# Substitutions in an Antibody Against BgtE-5845

The target is BgtE-5845 from the fungus Blumeria graminis: MRPFQLLSAIAVFNSLKIVAGESYWDCKGIPILFRTVHAAVELAFTSQPGSISGYPSICRTTPLRTGPDERRQFPLTDTGARWQGGGITYYVEATRDKRHCEVFGTAGGVYKCTLVLRD

The starting antibody, with each chain numbered sequentially from its own first residue: VH: QVQLQESGPGLVKPSETLSLTCAVSGYSMGRNSYGGWIRQPPGKGLEWIGSIYEGWLKLYNPSLKSRVTISVDTSKNQFSLKLSSVTAADTAVYYCAGGKGRAHLFRNWGQGTLVTVSS VL: QSVLTQPPSVSAAPGQKVTISCSGSSSNDGDNKFSWYQQLPGTAPKLLIYDNNKRPSGIPDRFSGSKSGTSATLGITGLQTGDEADYYCGTGDDNTYPVFGGGTKLEIK

A model of the two together, with the target as the first chain:
């Protein structure tokens, strides 16, 4: 099997989930699935900061956000797998109560991905 | 069989916080659920305030977001609205609405509760 | 913020038919599906039409919906005095949040 066909099968699988009504964040044409982001937010607040290859990380702001306003970041994959280390192409930033929950990509500088809610 | 019922004070003083609870029966808040708050000033149209998708993702009307807190208590099968710093313009009938499986489709509605903001 | 435009009112006689329009902007184009809600005087809204043209159980087939481009239409045939209500279109924008039209008052002479 050619490498291109393997990549096409992965892309078709993600496209079928989008067609079947799965919500996602659109990161310059790459869908980051709703379930991948949700799992990462849960890890960001159930894991010790730094315990997974330096993540979750606590956002340092001026003035510092505290208590319910504390924001944490956790990296995301575009495959649906849990990020376990390596390069960071996507990440989520959230509060524990998810009042803030945004997804970012890093290619060409940090940019915000767009939430697409499907029926 | 699905029922939503709003509860909370009908009179709120200016600058204080409006607080409402929606009790849900006939389905469980959490996974594969959607719950939202919509208001209607007397004689006016419907305005979406905010929602909880899948029991965790919170979405807000951008024009109200700075004053809105939405929360869920899955053990009580309830979700709630707090709207801070109210003025007379916030006088309205407040509805909770939602159901299983569909974002932004308000299949089931509560009967509504009038909240008046008055000195 | 997306805008859905409806006529403020329409009127018709009992037994006749009426249509109510709902016009979206280009930001409402995507894969959005329209819904329609009936609000009888003094009551909460009730879902009449979802996914452009589908009726929930209990809604009679004299209520119908359609979509053309960025616009939706609610049709009501065999008008009855009990149909006098406010009618709202709605959509879930696939990348933001729900939007309601301004509402149309249906008067039955």
């Amino acid at each position: 099997m050619r490498p291109f066909q393997l990549l096409s099968a992965i892309a078709v699988f993600n496209s079928l989930k989008i067609v079947a009504g799965e919500s996602y964040w659109d990161c310059k044409g790459i869908p980051i699935l709703f379930r991948t982001v949700h799992a990462a937010v849960e890890l960001a607040f159930t894991s010790q900061p730094g315990s997974i290859s330096g993540y979750p990380s606590i956002c340092r702001t001026t003035p510092l956000r505290t208590g319910p306003d504390e924001r944490r970041q956790f990296p995301l994959t575009d495959t649906g797998a849990r990020w376990q280390g390596g390069g960071i192409t996507y990440y989520v930033e959230a509060t524990r109560d998810k009042r803030h929950c945004e997804v970012f990509g890093t290619a060409g500088g940090v940019y915000k991905c767009t939430l697409v809610l499907r029926d | 069989q699905v029922q939503l019922q709003e509860s909370g004070p009908g009179l709120v003083k200016p600058s204080e916080t409006l607080s409402l609870t929606c009790a849900v029966s006939g389905y469980s808040m959490g996974r594969n659920s959607y719950g939202g708050w919509i208001r209607q000033p007397p004689g006016k149209g419907l305005e979406w305030i905010g929602s909880i998708y899948e029991g965790w993702l919170k979405l807000y009307n951008p024009s109200l977001k700075s004053r809105v807190t939405i929360s869920v208590d899955t053990s009580k099968n309830q979700f709630s609205l707090k709207l801070s710093s109210v003025t007379a313009a916030d006088t309205a009938v407040y509805y909770c609405a939602g159901g299983k499986g569909r974002a932004h489709l308000f299949r089931n509605w509560g009967q509504g509760t009038l909240v008046t903001v008055s000195s | 913020q997306s805008v859905l435009t409806q006529p403020p009112s329409v009127s018709a006689a009992p037994g006749q038919k009426v249509t109510i329009s709902c016009s979206g902007s280009s930001s409402n184009d995507g894969d959005n599906k329209f819904s329609w809600y009936q609000q009888l005087p003094g009551t909460a809204p009730k879902l009449l039409i979802y996914d452009n043209n589908k009726r929930p159980s209990g809604i009679p087939d004299r209520f119908s919906g359609s979509k053309s481009g960025t616009s939706a239409t609610l049709g009501i045939t065999g008008l009855q005095t009990g149909d006098e209500a406010d009618y709202y279109c709605g959509t879930g924008d696939d990348n933001t949040y729900p939007v309601f039209g301004g509402g149309t008052k249906l008067e039955i002479k």

Every structure here is modelled, and every verdict on a design comes from computed interface predictions, not from affinities measured in a laboratory.

## Heavy-chain Leu57Phe

Heavy-chain Leu57 sits in CDR-H2, where it packs against the target's Phe34 and Cys101. This design replaces it with phenylalanine, a larger, aromatic side chain.

The substitution is predicted to boost binding, so Phe57 is carried forward in the current lead. Phe57 keeps both old contacts and adds the target's Trp25 and Leu115, while heavy-chain Thr69 gains a hydrogen bond to the target's Arg99. The likely reason is that a bigger aromatic ring covers more of this greasy surface.

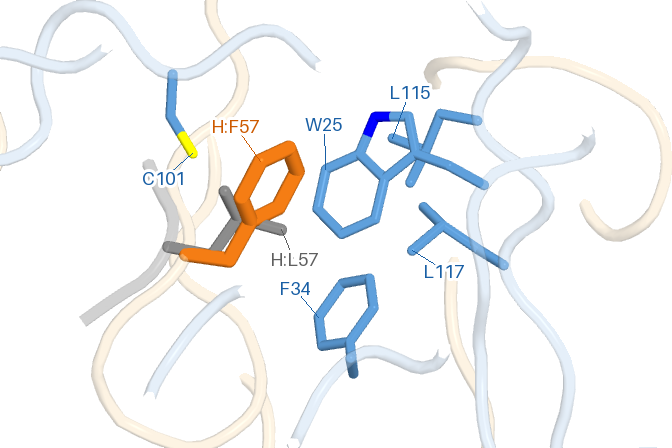
Heavy-chain Leu57Phe, with the old side chain in gray, the new one in orange and the target's Trp25, Phe34, Cys101, Leu115 and Leu117 in blue. Dashes in these pictures mark polar contacts in a single prediction; the description keeps to bonds found in a majority of the models.

## Heavy-chain Glu54Phe/Trp56His

Both positions lie in CDR-H2. In the current lead, heavy-chain Glu54 rests on the target's Phe34, and heavy-chain Trp56 packs against the target's Phe34, Val37, His38, Lys98 and Cys101.

Together, these substitutions are predicted to diminish binding severely, and the current lead stands. The model cannot place this design reliably, so no new contacts can be read from it. Histidine is smaller and more polar than tryptophan, which probably suits this broad contact poorly, but the pair does not show how much each change contributes.

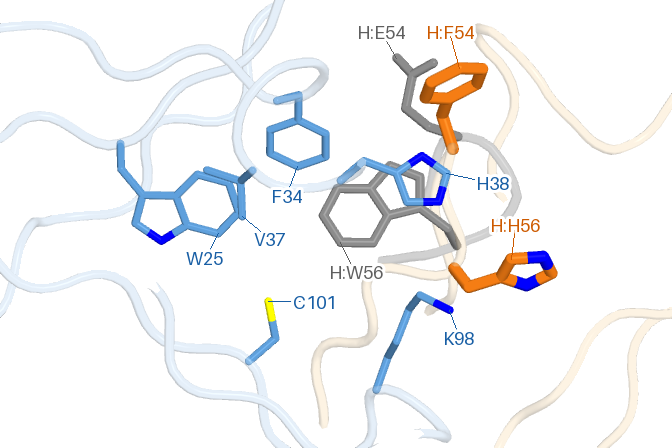
Heavy-chain Glu54Phe and Trp56His laid onto the earlier design's pose, with the target's Trp25, Phe34, Val37, His38, Lys98 and Cys101.

## Heavy-chain Gly101Met/His104Gln

This design changes two CDR-H3 residues. Heavy-chain Gly101 makes only a marginal contact with the target's Arg118, while heavy-chain His104 packs against the target's Leu117.

Binding is predicted to be boosted, and both substitutions join the current lead. The contacts do not explain why: Met101 only grazes the target's Asp119, and Gln104 touches Leu117 more lightly than His104 did. Nor can the gain be assigned to either residue.

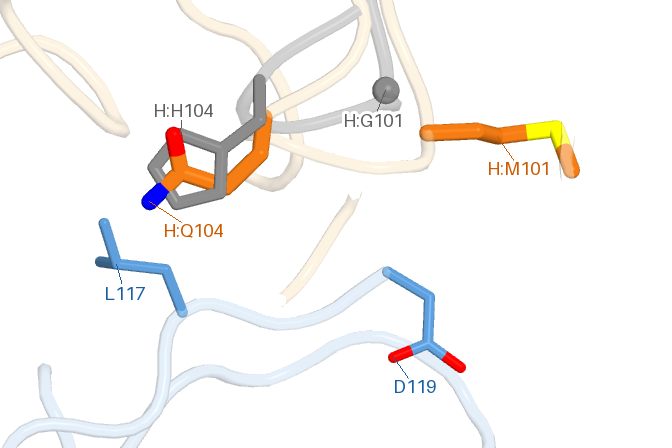
Heavy-chain Gly101Met and His104Gln, with the target's Leu117 and Asp119.

## Heavy-chain Tyr53Phe/Leu59Ile and Light-chain Pro98Met

Heavy-chain Tyr53, in CDR-H2, packs against the target's Leu117. Its neighbor Leu59 has a slight contact with the same residue, and light-chain Pro98, in CDR-L3, has no lasting contact with the target.

The combination is predicted to diminish binding, and none of it is kept. Phe53 still packs against Leu117, but Ile59 loses its slight contact and Met98 finds none. Heavy-chain Arg102 and Ala103 pick up packing on the target's Leu117 and Asp119, respectively, so the contacts alone do not account for the drop.

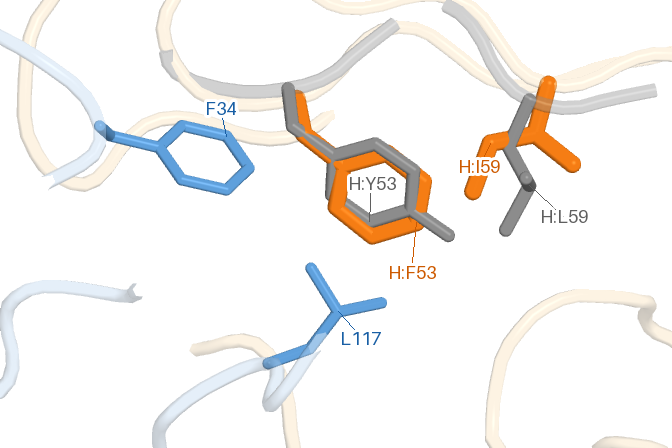
Heavy-chain Tyr53Phe and Leu59Ile, with the target's Phe34 and Leu117.

## Heavy-chain Tyr53Met/Trp56Phe/Gln104Met

Three heavy-chain residues change at once. Tyr53 packs against the target's Leu117, Gln104 brushes that same residue, and Trp56 covers the target's Phe34, Val37, His38, Lys98 and Cys101.

This design is predicted to diminish binding severely, leaving the current lead in place. Again, the modelled complex is too uncertain to yield contacts. Phenylalanine is aromatic but smaller than tryptophan, so lost coverage at position 56 is a plausible contributor, though the other two changes may matter as well.

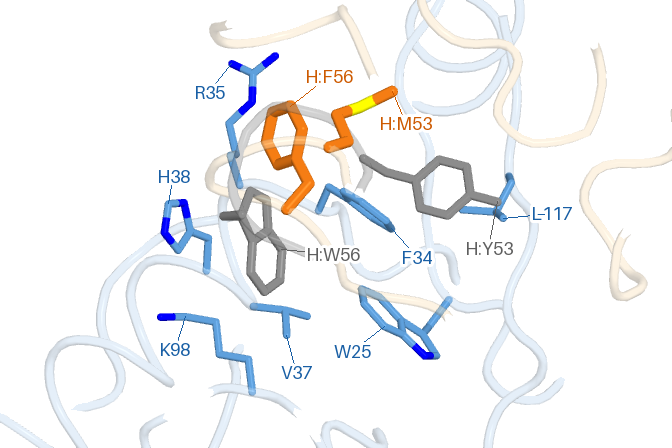
Heavy-chain Tyr53Met and Trp56Phe laid onto the earlier design's pose, with the target's Trp25, Phe34, Arg35, Val37, His38, Lys98 and Leu117.

## Light-chain Thr96Lys

Light-chain Thr96 is a CDR-L3 residue with no steady contact to the target. Here it becomes lysine, which is longer and positively charged.

Predicted binding is essentially unchanged, and the current lead keeps Thr96. Lys96 makes faint contacts with the target's Leu115 and Leu117. Elsewhere, heavy-chain Lys65 packs against the target's Arg99, and heavy-chain Arg102 hydrogen-bonds to the backbone of Asp119. Longer reach probably explains the new touches, but they bring no predicted benefit by themselves.

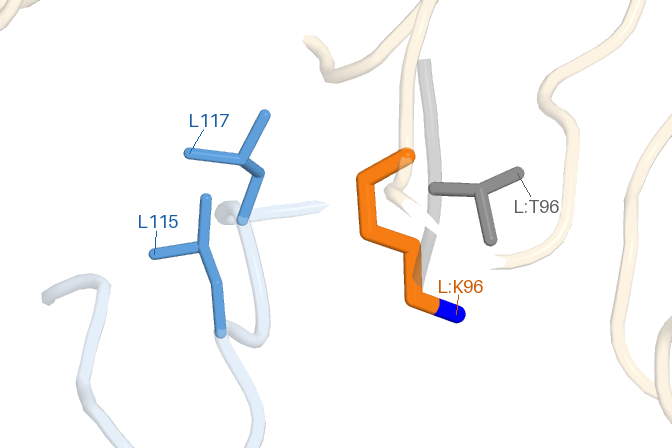
Light-chain Thr96Lys, with the target's Leu115 and Leu117.

## Heavy-chain Trp56Tyr and Light-chain Asn95Ile

Heavy-chain Trp56 has the same broad contact as before, with the target's Phe34, Val37, His38, Lys98 and Cys101. Light-chain Asn95, in CDR-L3, only skims the target's Thr114 and Leu115.

The two substitutions are predicted to diminish binding severely, and neither is adopted. No dependable arrangement emerges from the model. Tyrosine keeps an aromatic ring but is smaller than tryptophan, which may leave part of the surface uncovered; the effect of Ile95 remains unresolved.

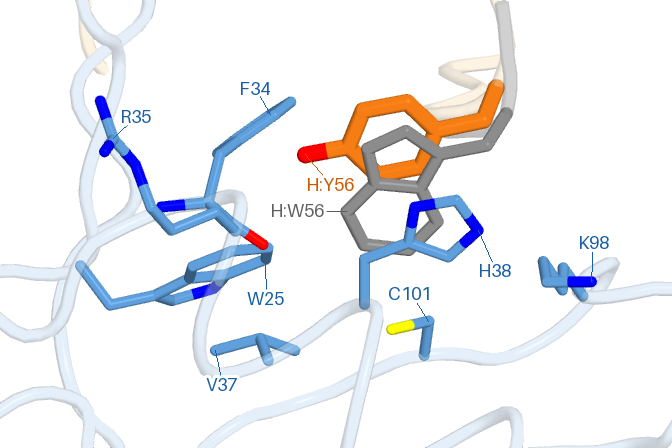
Heavy-chain Trp56Tyr laid onto the earlier design's pose, with the target's Trp25, Phe34, Arg35, Val37, His38, Lys98 and Cys101.

## Heavy-chain Arg31Gly/Glu54Gln/Met101Ile

Heavy-chain Arg31, in CDR-H1, lies near the target's Arg35, which carries the same charge. Glu54 packs against the target's Phe34, and Met101 lightly touches the target's Asp119.

Predicted binding stays about level, so the current lead is retained. Gly31 has no steady contact, Gln54 still packs against Phe34, and Ile101 packs against Leu117 while sharing a backbone-to-backbone hydrogen bond with Asp119. Gln54 and Glu54 are similar in size, which fits the preserved packing, but small opposing effects could be hidden in the set.

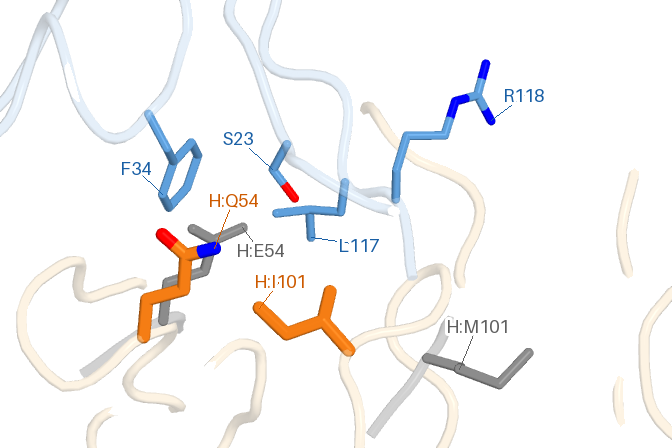
Heavy-chain Glu54Gln and Met101Ile, with the old binder laid onto the new pose and the target's Ser23, Phe34, Leu117 and Arg118.

## Heavy-chain Trp56Tyr and Light-chain Asp93Tyr

Tyrosine is placed at heavy-chain position 56 again, this time with a different partner. Trp56 still spans the target's Phe34, Val37, His38, Lys98 and Cys101, whereas light-chain Asp93, in CDR-L3, has no steady target contact.

A severe loss of binding is predicted, and the current lead does not change. The new contacts cannot be read with confidence. The smaller ring at position 56 is again a reasonable suspect, but Tyr93 is not tested separately.

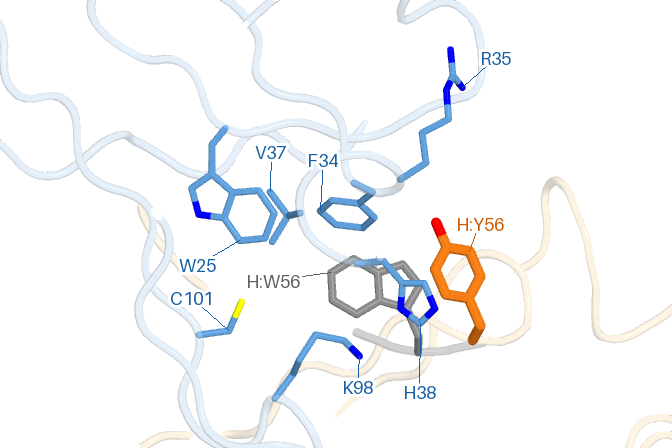
Heavy-chain Trp56Tyr, with the target's Trp25, Phe34, Arg35, Val37, His38, Lys98 and Cys101.

## Heavy-chain Tyr53Phe

This design changes heavy-chain Tyr53 alone. The tyrosine packs against the target's Leu117, and phenylalanine differs from it only by lacking the hydroxyl group.

The substitution is predicted to diminish binding, so Tyr53 stays. Phe53 packs against both Leu117 and Phe34, and light-chain Thr96 gains packing on Leu115. Since packing does not shrink, the missing polar hydroxyl is the likely cause, although the contacts do not show what it does.

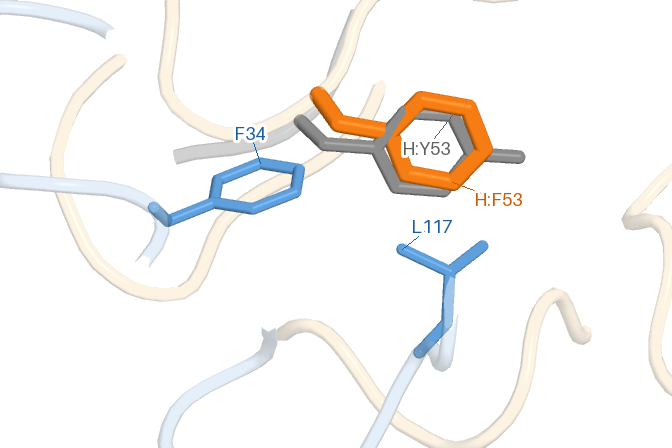
Heavy-chain Tyr53Phe, with the target's Phe34 and Leu117.

## Heavy-chain Arg31Ser and Light-chain Thr96Lys/Tyr97Arg

Heavy-chain Arg31 sits near the like-charged Arg35 of the target. Light-chain Thr96 and Tyr97, both in CDR-L3, have no steady target contacts.

Together, the three are predicted to boost binding, and all enter the current lead. Lys96 now packs against the target's Leu115 and Leu117, while Ser31 and Arg97 make no steady contact. Heavy-chain Asn32 hydrogen-bonds to the target's Arg118, Glu54 forms a salt bridge with it, and Lys65 packs against Arg99. Removing the like charge at position 31 may help, but the gain belongs to the set.

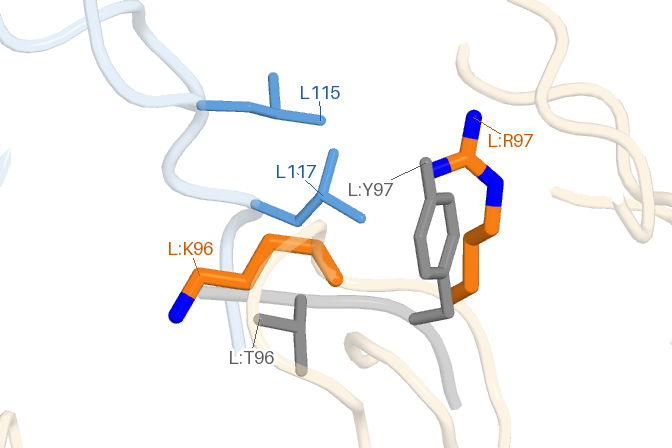
Light-chain Thr96Lys and Tyr97Arg, with the target's Leu115 and Leu117.

## Heavy-chain Asn32Thr/Phe57Leu

Heavy-chain Asn32, in CDR-H1, packs against and hydrogen-bonds to the target's Arg118. Phe57 packs against the target's Trp25, Phe34, Cys101 and Leu115; this design returns it to leucine.

The pair is predicted to diminish binding severely, and both original residues remain in the current lead. Leu57 still reaches all four target residues, but Thr32 scarcely meets Arg118. Heavy-chain Met101 and Ala103 also lose contacts with Arg118, and Lys65 loses its packing on Arg99. Weaker engagement of Arg118 is a likely factor, though the two substitutions cannot be separated.

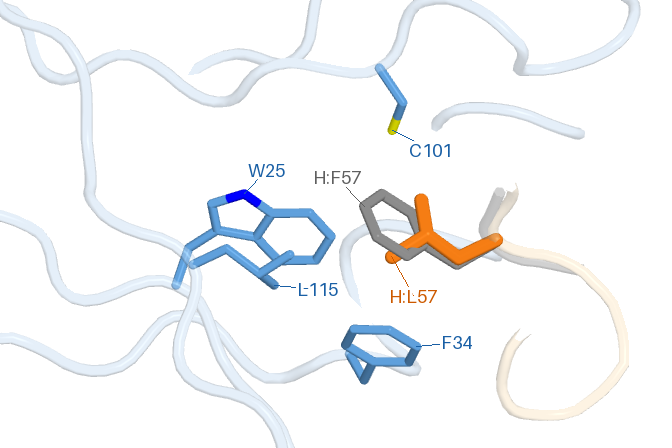
Heavy-chain Phe57Leu, with the target's Trp25, Phe34, Cys101 and Leu115.

## Heavy-chain Glu54Asp

Heavy-chain Glu54 packs against the target's Phe34 and forms a salt bridge with Arg118. Aspartate has the same charge on a shorter side chain.

Predicted binding barely moves, and Glu54 is retained. Asp54 keeps the Phe34 contact but not the salt bridge, probably because it is shorter. Light-chain Lys96 also loses its packing on Leu115. In this model, then, the salt bridge appears to add little.

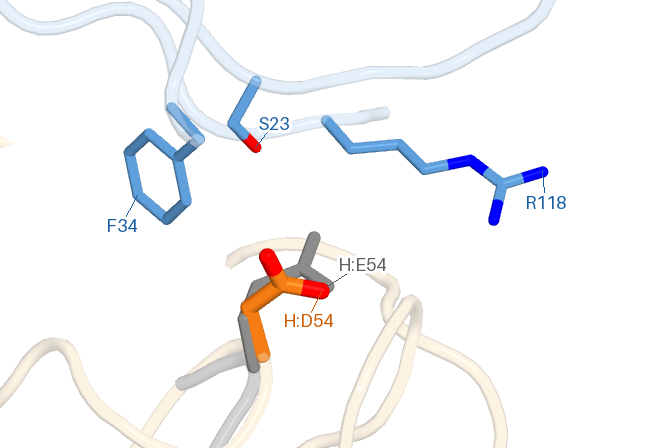
Heavy-chain Glu54Asp, with the target's Ser23, Phe34 and Arg118.

## Light-chain Asn28Ile/Gly92Ala

Light-chain Asn28, in CDR-L1, and Gly92, in CDR-L3, both lack steady contact with the target.

These substitutions are predicted to boost binding, and both are carried forward. Neither Ile28 nor Ala92 gains a steady target contact, so the interface offers no explanation, and the pair does not reveal which residue matters.

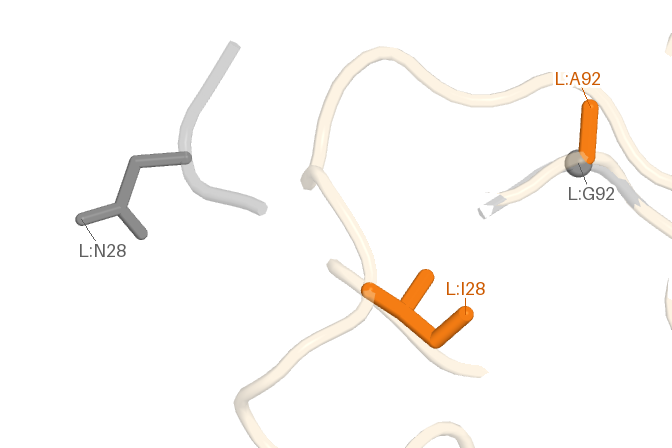
Light-chain Asn28Ile and Gly92Ala, with the old binder laid onto the new pose and no target residue close enough to be drawn.

## The Resulting Design

The last lead is the best design overall, with predicted binding far better than the start. It combines heavy-chain Arg31Ser, Leu57Phe, Gly101Met and His104Gln with light-chain Asn28Ile, Gly92Ala, Thr96Lys and Tyr97Arg: VH: QVQLQESGPGLVKPSETLSLTCAVSGYSMGSNSYGGWIRQPPGKGLEWIGSIYEGWFKLYNPSLKSRVTISVDTSKNQFSLKLSSVTAADTAVYYCAGGKMRAQLFRNWGQGTLVTVSS VL: QSVLTQPPSVSAAPGQKVTISCSGSSSIDGDNKFSWYQQLPGTAPKLLIYDNNKRPSGIPDRFSGSKSGTSATLGITGLQTGDEADYYCGTADDNKRPVFGGGTKLEIK

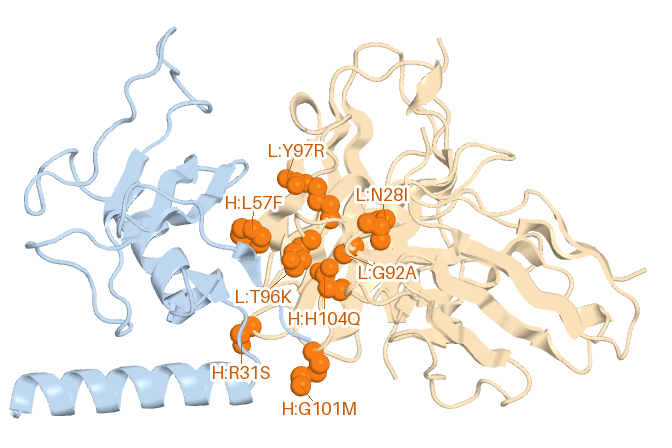
The whole final complex, with the target in pale blue, the binder in pale orange and the side chains that differ from the start shown as orange spheres.

## What This Target Wants from a Binder

The predictions favor a heavy-chain CDR-H2 that lays large aromatic side chains over the target's greasy patch around Trp25, Phe34, Cys101 and Leu115. Trp56 appears central: histidine, phenylalanine and tyrosine all accompany severe predicted losses, although always alongside other changes. At position 57, phenylalanine is favored over leucine, as the single substitution shows. Position 53 favors tyrosine, since removing its hydroxyl alone is predicted to hurt.

Position 54 is more forgiving. Aspartate is predicted to be neutral there, and glutamine appears in a neutral set, so packing on Phe34 may matter more than the salt bridge to Arg118. Asn32 is worth keeping beside Arg118, though the evidence against threonine is shared with Phe57Leu.

Charge deserves attention at the edges. Heavy-chain Arg102 and light-chain Lys33 form salt bridges with the target's Asp119, which argues for positive side chains there, while light-chain Asp51 places a like charge nearby; none of the three is tested. A positive charge at heavy-chain position 31, near the target's Arg35, seems unnecessary. Light-chain Lys96 is neutral alone and part of a favorable set, so its own value remains open.

The main things to avoid are shrinking Trp56 and stripping the hydroxyl from Tyr53. Contacts are also an incomplete guide: the changes at light-chain positions 28 and 92 are predicted to help without touching the target.